# Shaping a minibinder against azurin

The starting design was a 64-residue minibinder that laid two helices against azurin, a bacterial copper protein from Alcaligenaceae. All structures and binding effects here are computed predictions, and experiments might show otherwise.

Target sequence: MIRTSIHYGLALIVAGLVLTSAPTTAHAQACNAVVQSDDALRYTPQTIEVPRSCKDFTVTLTHSGRLPVLAMGHNWVLAKQSDMAGVARTGMLAGAAQDYIDPADRRVIAHTKVIGGGQAASVSFSVSALQPEETYAFFCTFAGHSPVMQGTLVLK

Starting binder: MYWNGRPLTPEEERRIDRLYAEQERNQLERLRLAREGKNTPRIPKIFEKAAQSIDAQIQEILNQ

Computed backbone of the complex, before any changes:
């Protein structure tokens, strides 16, 4: 007389509900974001979400590296993603004296100055300059940086 | 292309394109060294000098 009740030999481990929010949240919870840069040609984060409720949006670029501006300068430049290569090219032609931005380049929505290690710079732009269905890039126009120093910006 | 109201010749554009490509290659090599932790104190100065030389050559073409 052996009745083993086979009760629930499957502990259904419901795959743990990951309670974390979106994996790429960039501290853009108000109408601003901080973007860190470094001596390894990196932005952190690489995605910025701009709330549609913002009238203006402010980006503060920081540089956590040790190298001076002439050796490892970074800016933060916003344009349509399709315009990034052209903006980077004209920025290189503008050269260091113009912070690697041609002031006549109408494709540039916003930009900071070029900074070196330990420095910071900020820029504000109107959210009305952004379209919901458009993809924007942010990138560094310091000579040769944009192929790897880039990220995306979206209107949410 | 125009620069400061001056049209660049096709040869000038090709020279600038080669210099631009060289700058990109140099910065990719610098990235590799930095990400591998191989940045000795001399290496940043070497890349700074190379970048400045390329910038100067571009400016020489543009300012003819």
């Amino acid at each position: 007389m052996i009745r083993t009740s086979i009760h629930y030999g499957l502990a259904l481990i419901v795959a743990g509900l990951v309670l974390t929010s979106a994996p790429t949240t960039a501290h853009a919870q108000a109408c601003n974001a901080v973007v860190q840069s470094d001596d390894a040609l990196r932005y952190t984060p690489q995605t910025i979400e701009v709330p549609r409720s913002c009238k203006d949006f402010t980006v503060t670029l920081t540089h956590s590296g040790r190298l001076p501006v002439l050796a490892m300068g970074h800016n933060w430049v916003l344009a349509k993603q399709s315009d990034m290569a052209g903006v980077a090219r004209t920025g290189m032609l503008a050269g260091a004296a113009q912070d690697y931005i041609d002031p006549a380049d109408r494709r540039v929505i916003a930009h900071t100055k070029v900074i070196g290690g330990g420095q910071a710079a900020s820029v504000s732009f109107s959210v009305s300059a952004l379209q919901p269905e458009e993809t924007y890039a942010f990138f560094c126009t310091f000579a040769g940086h944009s192929p790897v120093m880039q990220g995306t910006l979206v209107l949410k | 292309m125009y620069w400061n109201g001056r049209p660049l010749t096709p040869e000038e554009e090709r020279r600038i394109d080669r210099l631009y490509a060289e700058q990109e290659r140099n910065q990719l090599e610098r990235l590799r060294l930095a990400r591998e932790g191989k940045n000795t104190p001399r290496i940043p100065k070497i890349f700074e000098k190379a970048a400045q030389s390329i910038d100067a050559q571009i400016q020489e073409i543009l300012n003819q």

Along the binder's helix 1, D17 formed a salt bridge with target R89, Q27 hydrogen-bonded to target H145, and L31 rested against target A40, L41 and V148. Helix 2 ran from P44, beside target L67, to I58 and L62, against target L93. Residues below are the binder's unless assigned to the target, and the reference is the best design at the time.

## Trial 1: E24→Y

E24→Y was a predicted loss for binding. The tyrosine, on helix 1, kept target P147 and added G144 in the same loop, but the binder's Y20, Q23 and Q27 all shed contacts. The bulky ring may have displaced its neighbours. The start remained the reference.

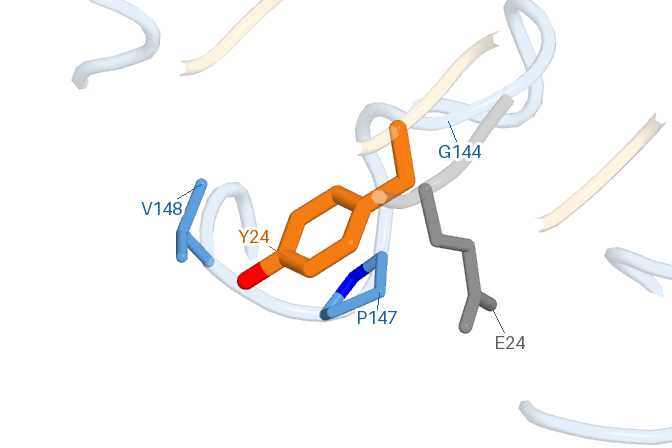
E24→Y near target G144, P147 and V148, with the old side chain gray, the new one orange and target residues blue. These views use one predicted model apiece and draw its polar contacts as dashes; some don't hold up in repeat predictions, and the text doesn't count them.

## Trial 2: W3→V, L31→N

W3→V with L31→N was a large computed regression from the reference. Loop residue W3 had lain against target L93, A94 and D102, and L31 against a nonpolar patch. The variant could not be placed reliably on azurin, so contacts could not show which change was responsible.

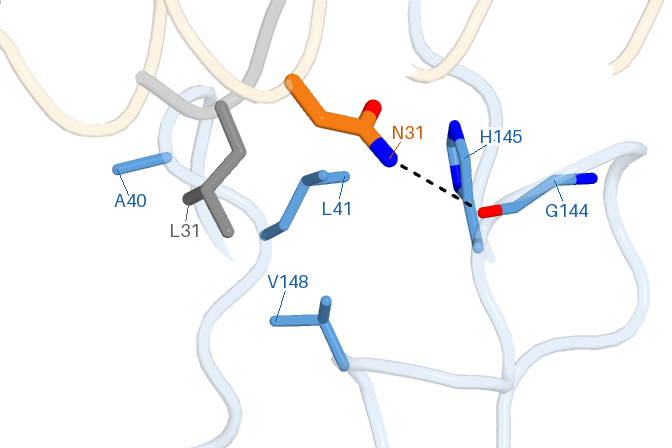
L31→N with target A40, L41 and V148.

## Trial 3: E24→R, L31→I, R35→A

The prediction was that E24→R, L31→I and R35→A together weakened binding. Position 24 shifted from target P147 to G144, isoleucine lost target V148, and position 35 had no lasting contact either way. Y20, Q23 and Q27 lost the same contacts as in trial 1, suggesting, without isolating, trouble with bulk at 24.

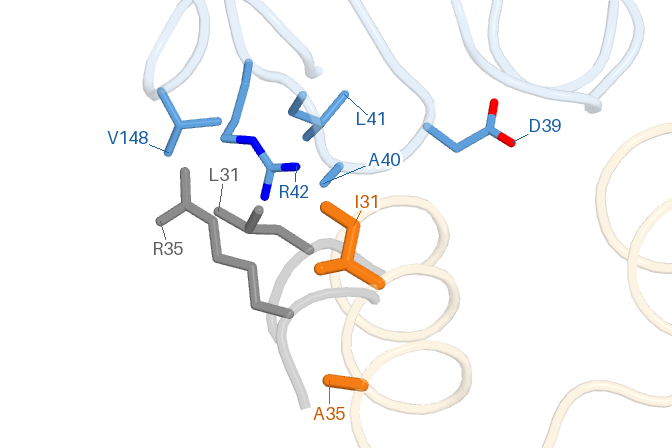
L31→I and R35→A near target A40, L41 and V148.

## Trial 4: L31→A

The modelled grip of the L31→A variant tightened greatly, making it the reference. Alanine kept target A40 and L41 while giving up V148, and the binder's Q27 gained a hydrogen bond to the backbone of target A71. A lone methyl group probably let helix 1 settle better against these loops.

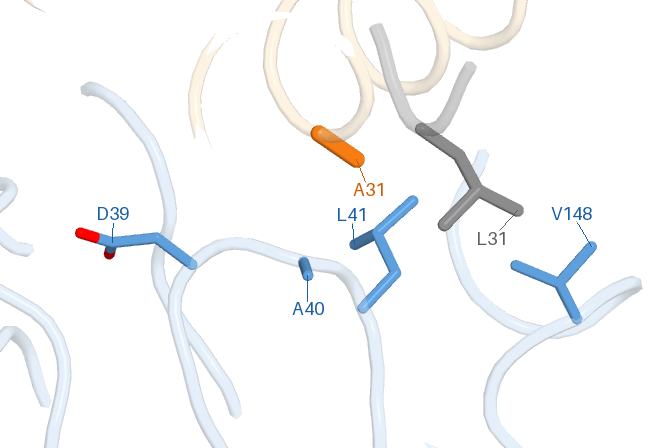
L31→A beside target A40, L41 and V148.

## Trial 5: W3→K, L28→A, R30→L

Introducing W3→K, L28→A and R30→L gave tighter predicted binding, and all three were carried forward. K3 lost the tryptophan's contacts, and A28 left target V148 to graze L41. Like the arginine, the binder's L30 met target L67 and M72, and it added target A71. Leucine plausibly suited that nonpolar patch, though its contribution was not isolated. E13 also gained a salt bridge with target R89.

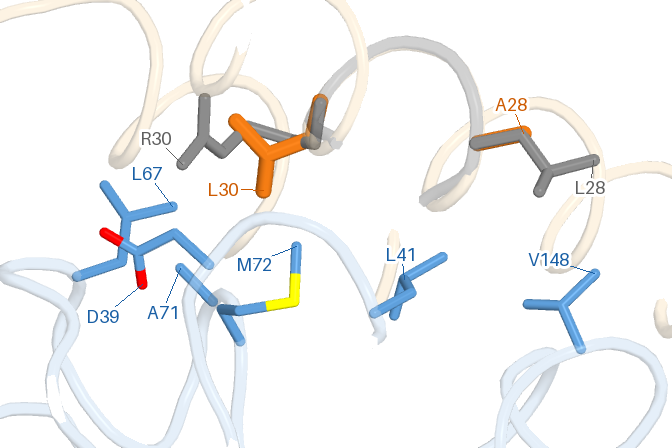
R30→L and L28→A with target L41, L67, A71, M72 and V148.

## Trial 6: E24→S, R35→W

E24→S with R35→W appeared to have little effect on computed binding. Serine traded contact with target P147 for a hydrogen bond to the backbone of target G144, while tryptophan lost the arginine's contact with target A40. Like other ties, this left the reference in place.

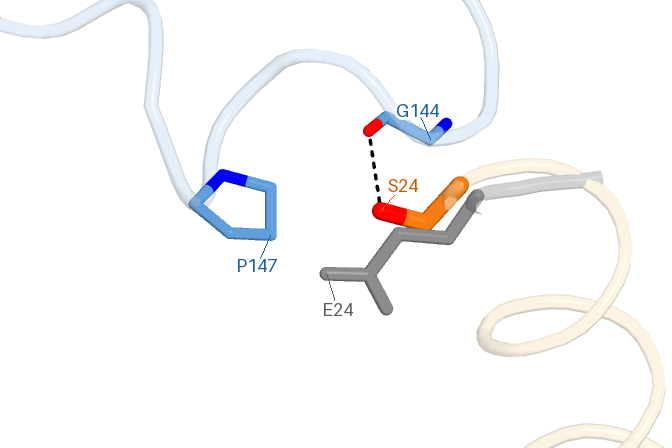
E24→S beside target G144 and P147.

## Trial 7: Q23→N, R35→F, P44→F

Together, Q23→N, R35→F and P44→F were a loss for predicted binding. Asparagine, one carbon shorter than glutamine, no longer hydrogen-bonded to the backbone of target A143. F35 left target A40 and only brushed target R42, while F44 added target P68. The missing bond was one possible cause among several.

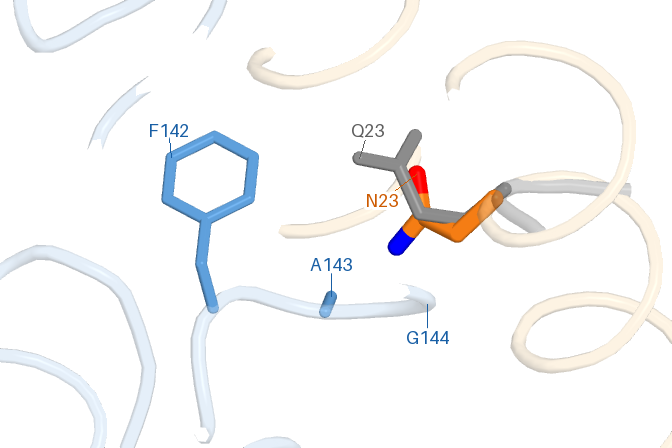
Q23→N beside target F142, A143 and G144.

## Trial 8: Q27→Y

Q27→Y marked a steep regression in modelled binding. From helix 1, the glutamine had hydrogen-bonded to target H145 and the backbone of target A71. Tyrosine lay against target L41, G144 and H145 but made neither bond, and Q23 lost its hydrogen bond too. The ring apparently could not replace an amide linking two target loops.

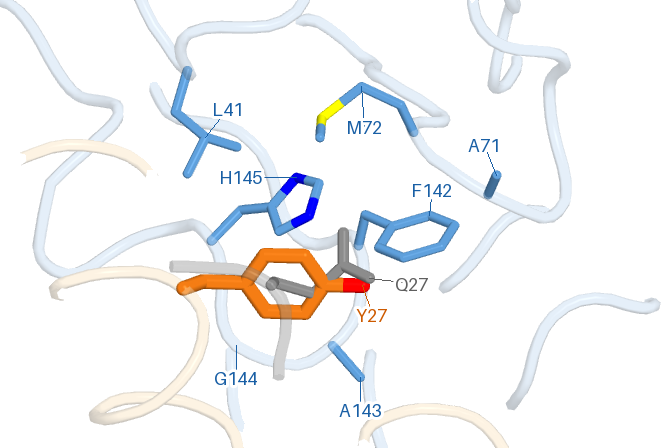
Q27→Y among target L41, A71, G144 and H145.

## Trial 9: R35→H, N39→E

R35→H with N39→E was predicted to leave binding about unchanged. Histidine lost target A40, while loop position 39 went from grazing target L67 to forming a salt bridge with target R66. The effects may have cancelled, or both may have been small.

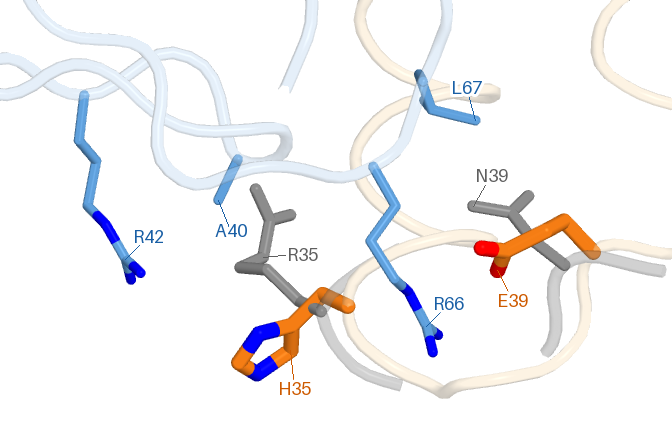
N39→E and R35→H near target A40, R66 and L67.

## Trial 10: Q23→F, A34→Y, E48→F

With Q23→F, A34→Y and E48→F, the computed grip loosened sharply. Phenylalanine at 23 could not hydrogen-bond to target A143, Y34 kept target D39 and added L67, and the binder's F48 kept target L70 but lost A71. The lost bond echoed trial 7, although any of the rings might have fitted poorly.

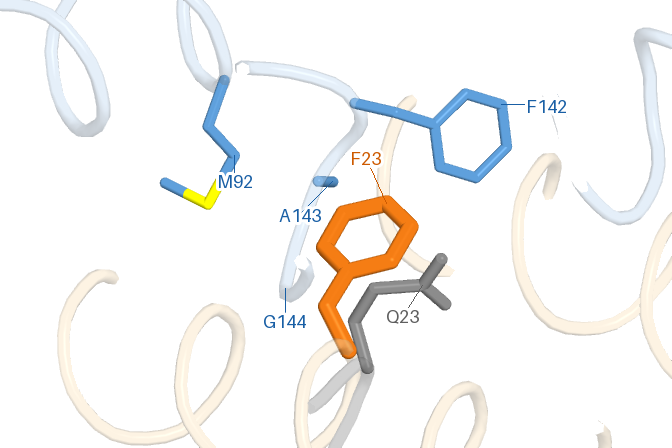
Q23→F beside target M92, F142 and A143.

## Trial 11: Q52→L

Introducing Q52→L held predicted binding steady. The glutamine on helix 2 had only skimmed target L70, and leucine found no lasting partner, so there was probably little for a hydrophobic group to cover.

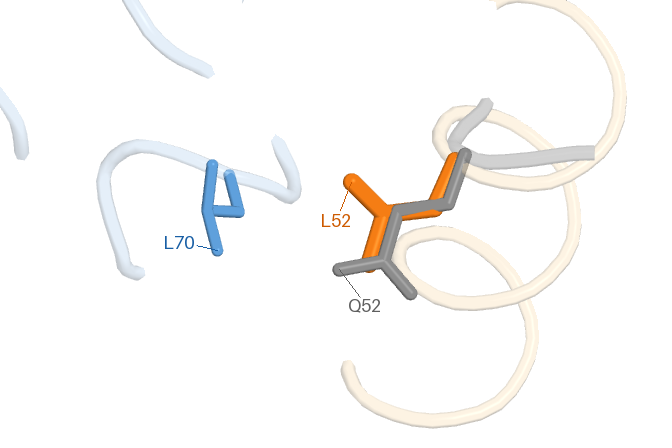
Q52→L near target L70.

## Trial 12: M1→L, A28→M, E48→M

M1→L, A28→M and E48→M seemed to have no net effect on modelled binding. Position 1 let go of target R89 and L93, M28 reached target L41 and V148, and M48 kept the glutamate's partners, target L70 and A71. New packing may have offset what was lost.

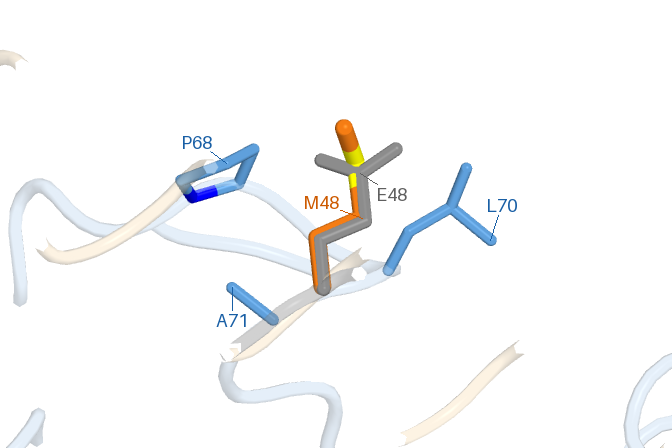
E48→M beside target P68, L70 and A71.

## Trial 13: K3→W, P44→T

K3→W with P44→T was a predicted gain for binding, and the variant became the reference. Tryptophan recovered target L93, A94 and D102, while threonine touched target P68 as well as L67. E13 lost its salt bridge with target R89. Broader packing at either site could have explained the gain.

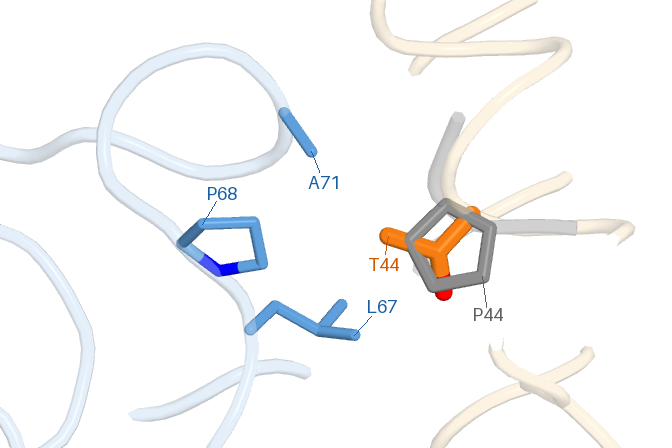
P44→T beside target L67, P68 and A71.

## Trial 14: W3→R, T44→V

W3→R with T44→V brought little computed difference from the reference. Arginine lost the tryptophan's contacts, while E13 again paired with target R89. Valine, similar in shape to threonine, kept target L67 and P68, suggesting that this packing needed no hydroxyl.

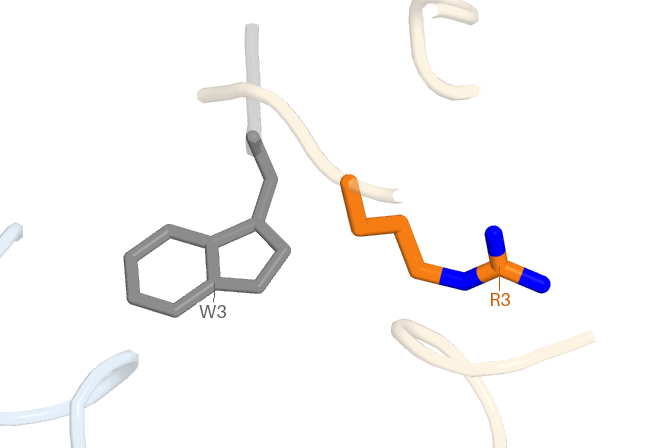
W3→R, with the old binder laid onto the new pose and no target residue near enough to draw.

## Trial 15: W3→R

W3→R alone was predicted to leave binding much as it was. Contacts with target L93, A94 and D102 again vanished, and the salt bridge from E13 to target R89 returned, perhaps compensating. Tryptophan stayed in the reference but looked dispensable, hinting indirectly that position 44 had mattered in trial 13.

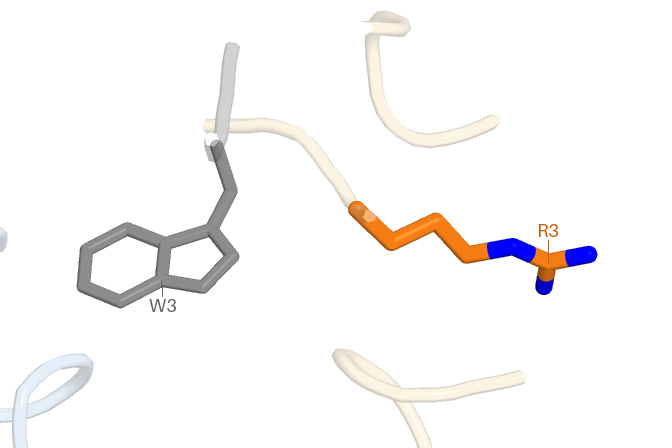
W3→R alone, with the old binder overlaid on the new pose and no target residue close by.

## Trial 16: I16→E

The modelled grip of the I16→E variant neither tightened nor loosened. This helix 1 position exchanged nonpolar contact with target L93 for a salt bridge with target R89. Y20 gained a hydrogen bond to the target backbone as Q23 lost one, so the trades seemed to balance.

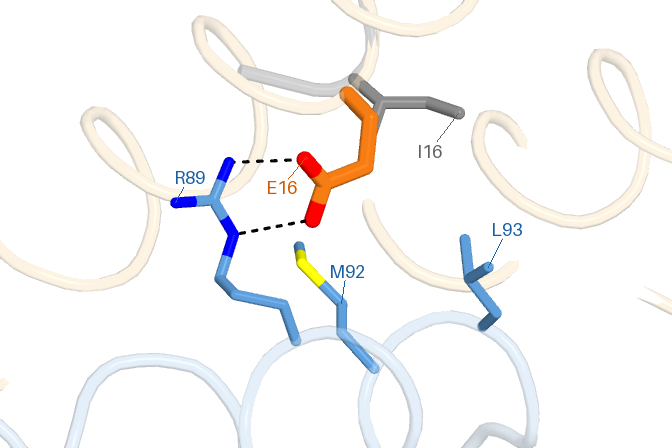
I16→E beside target R89, M92 and L93.

## Trial 17: E48→Q

With E48→Q introduced, expected binding stayed level. Glutamine lay against target L70 and A71 just as glutamate had, suggesting that charge mattered little beside these nonpolar residues.

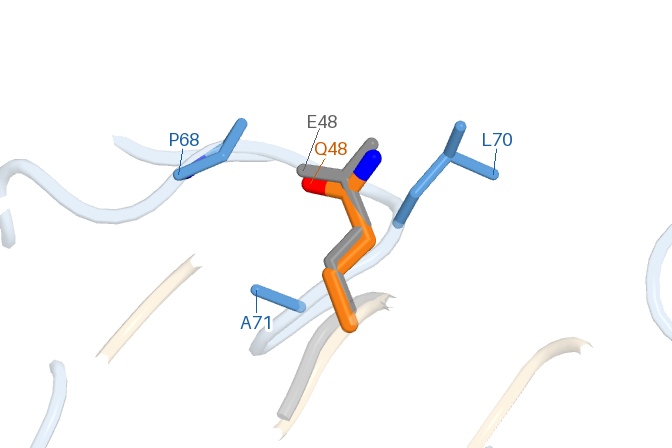
E48→Q near target P68, L70 and A71.

## Trial 18: Q23→M, A34→R

Q23→M with A34→R appeared not to alter predicted binding. Methionine lost the hydrogen bond to target A143 but added packing against target F142. Arginine turned simple contact with target D39 into a salt bridge and reached target L67. Either addition might have repaid the lost bond.

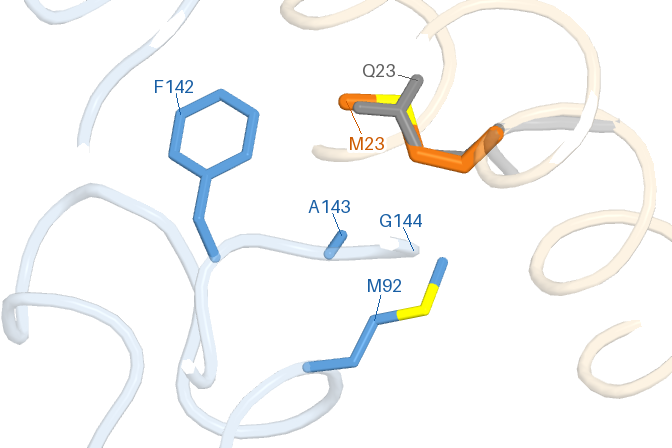
Q23→M beside target M92, F142 and A143.

## Trial 19: Q52→M, L62→K

Q52→M with L62→K was computed to be binding-neutral. Position 52 still only grazed target L70. Lysine kept the leucine's contact with target L93, presumably through its hydrocarbon stem, although I58 lost that contact.

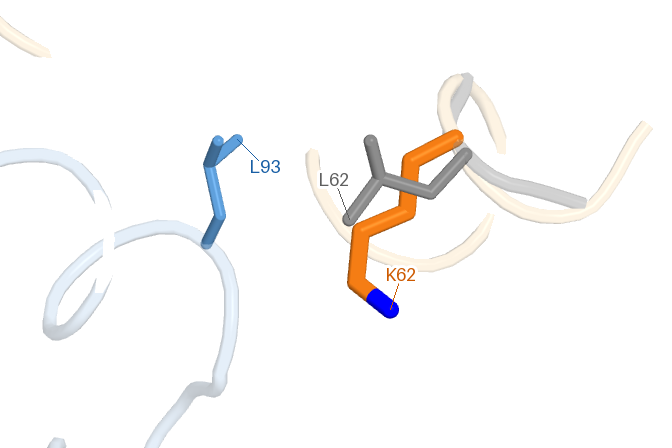
L62→K beside target L93.

## What azurin wants from a binder

The best design came from trial 13. It differed from the start by L28→A, R30→L, L31→A and P44→T, and was predicted to bind far better.

Final binder: MYWNGRPLTPEEERRIDRLYAEQERNQAELARLAREGKNTPRITKIFEKAAQSIDAQIQEILNQ

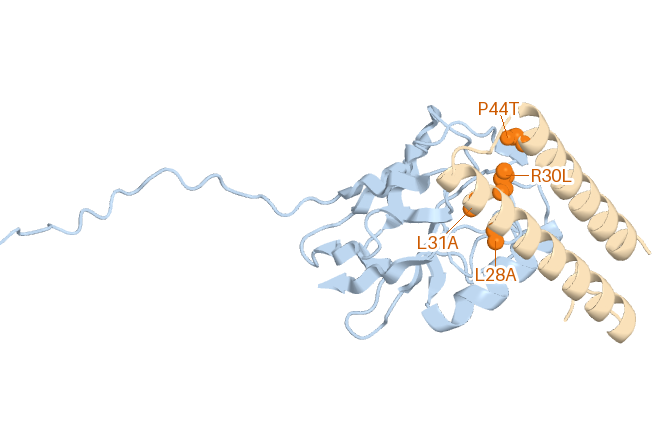
The final complex, with azurin pale blue, the binder pale orange and side chains that differ from the start as orange spheres.

The predictions favored a helix 1 fitted closely to azurin's loops. The clearest preferences were a small alanine at 31, against target A40 and L41, and glutamine at 27, hydrogen-bonded to target A71 and H145. Combined changes gave less direct support for leucine at 30 on the patch around target M72, and for threonine or valine at 44 against target L67 and P68. The salt bridge from D17 to target R89 was present at start and finish, but that position was never varied.

Positions 3, 16, 48, 52 and 62 tolerated some substitutions, and new salt bridges from 16, 34 or 39 came with no net predicted gain. At 23, the predictions favored keeping glutamine, though methionine was accepted alongside R34. They argued against tyrosine at 24 and especially at 27, and less certainly against asparagine or phenylalanine at 23, all positions facing the target loop from F142 to P147.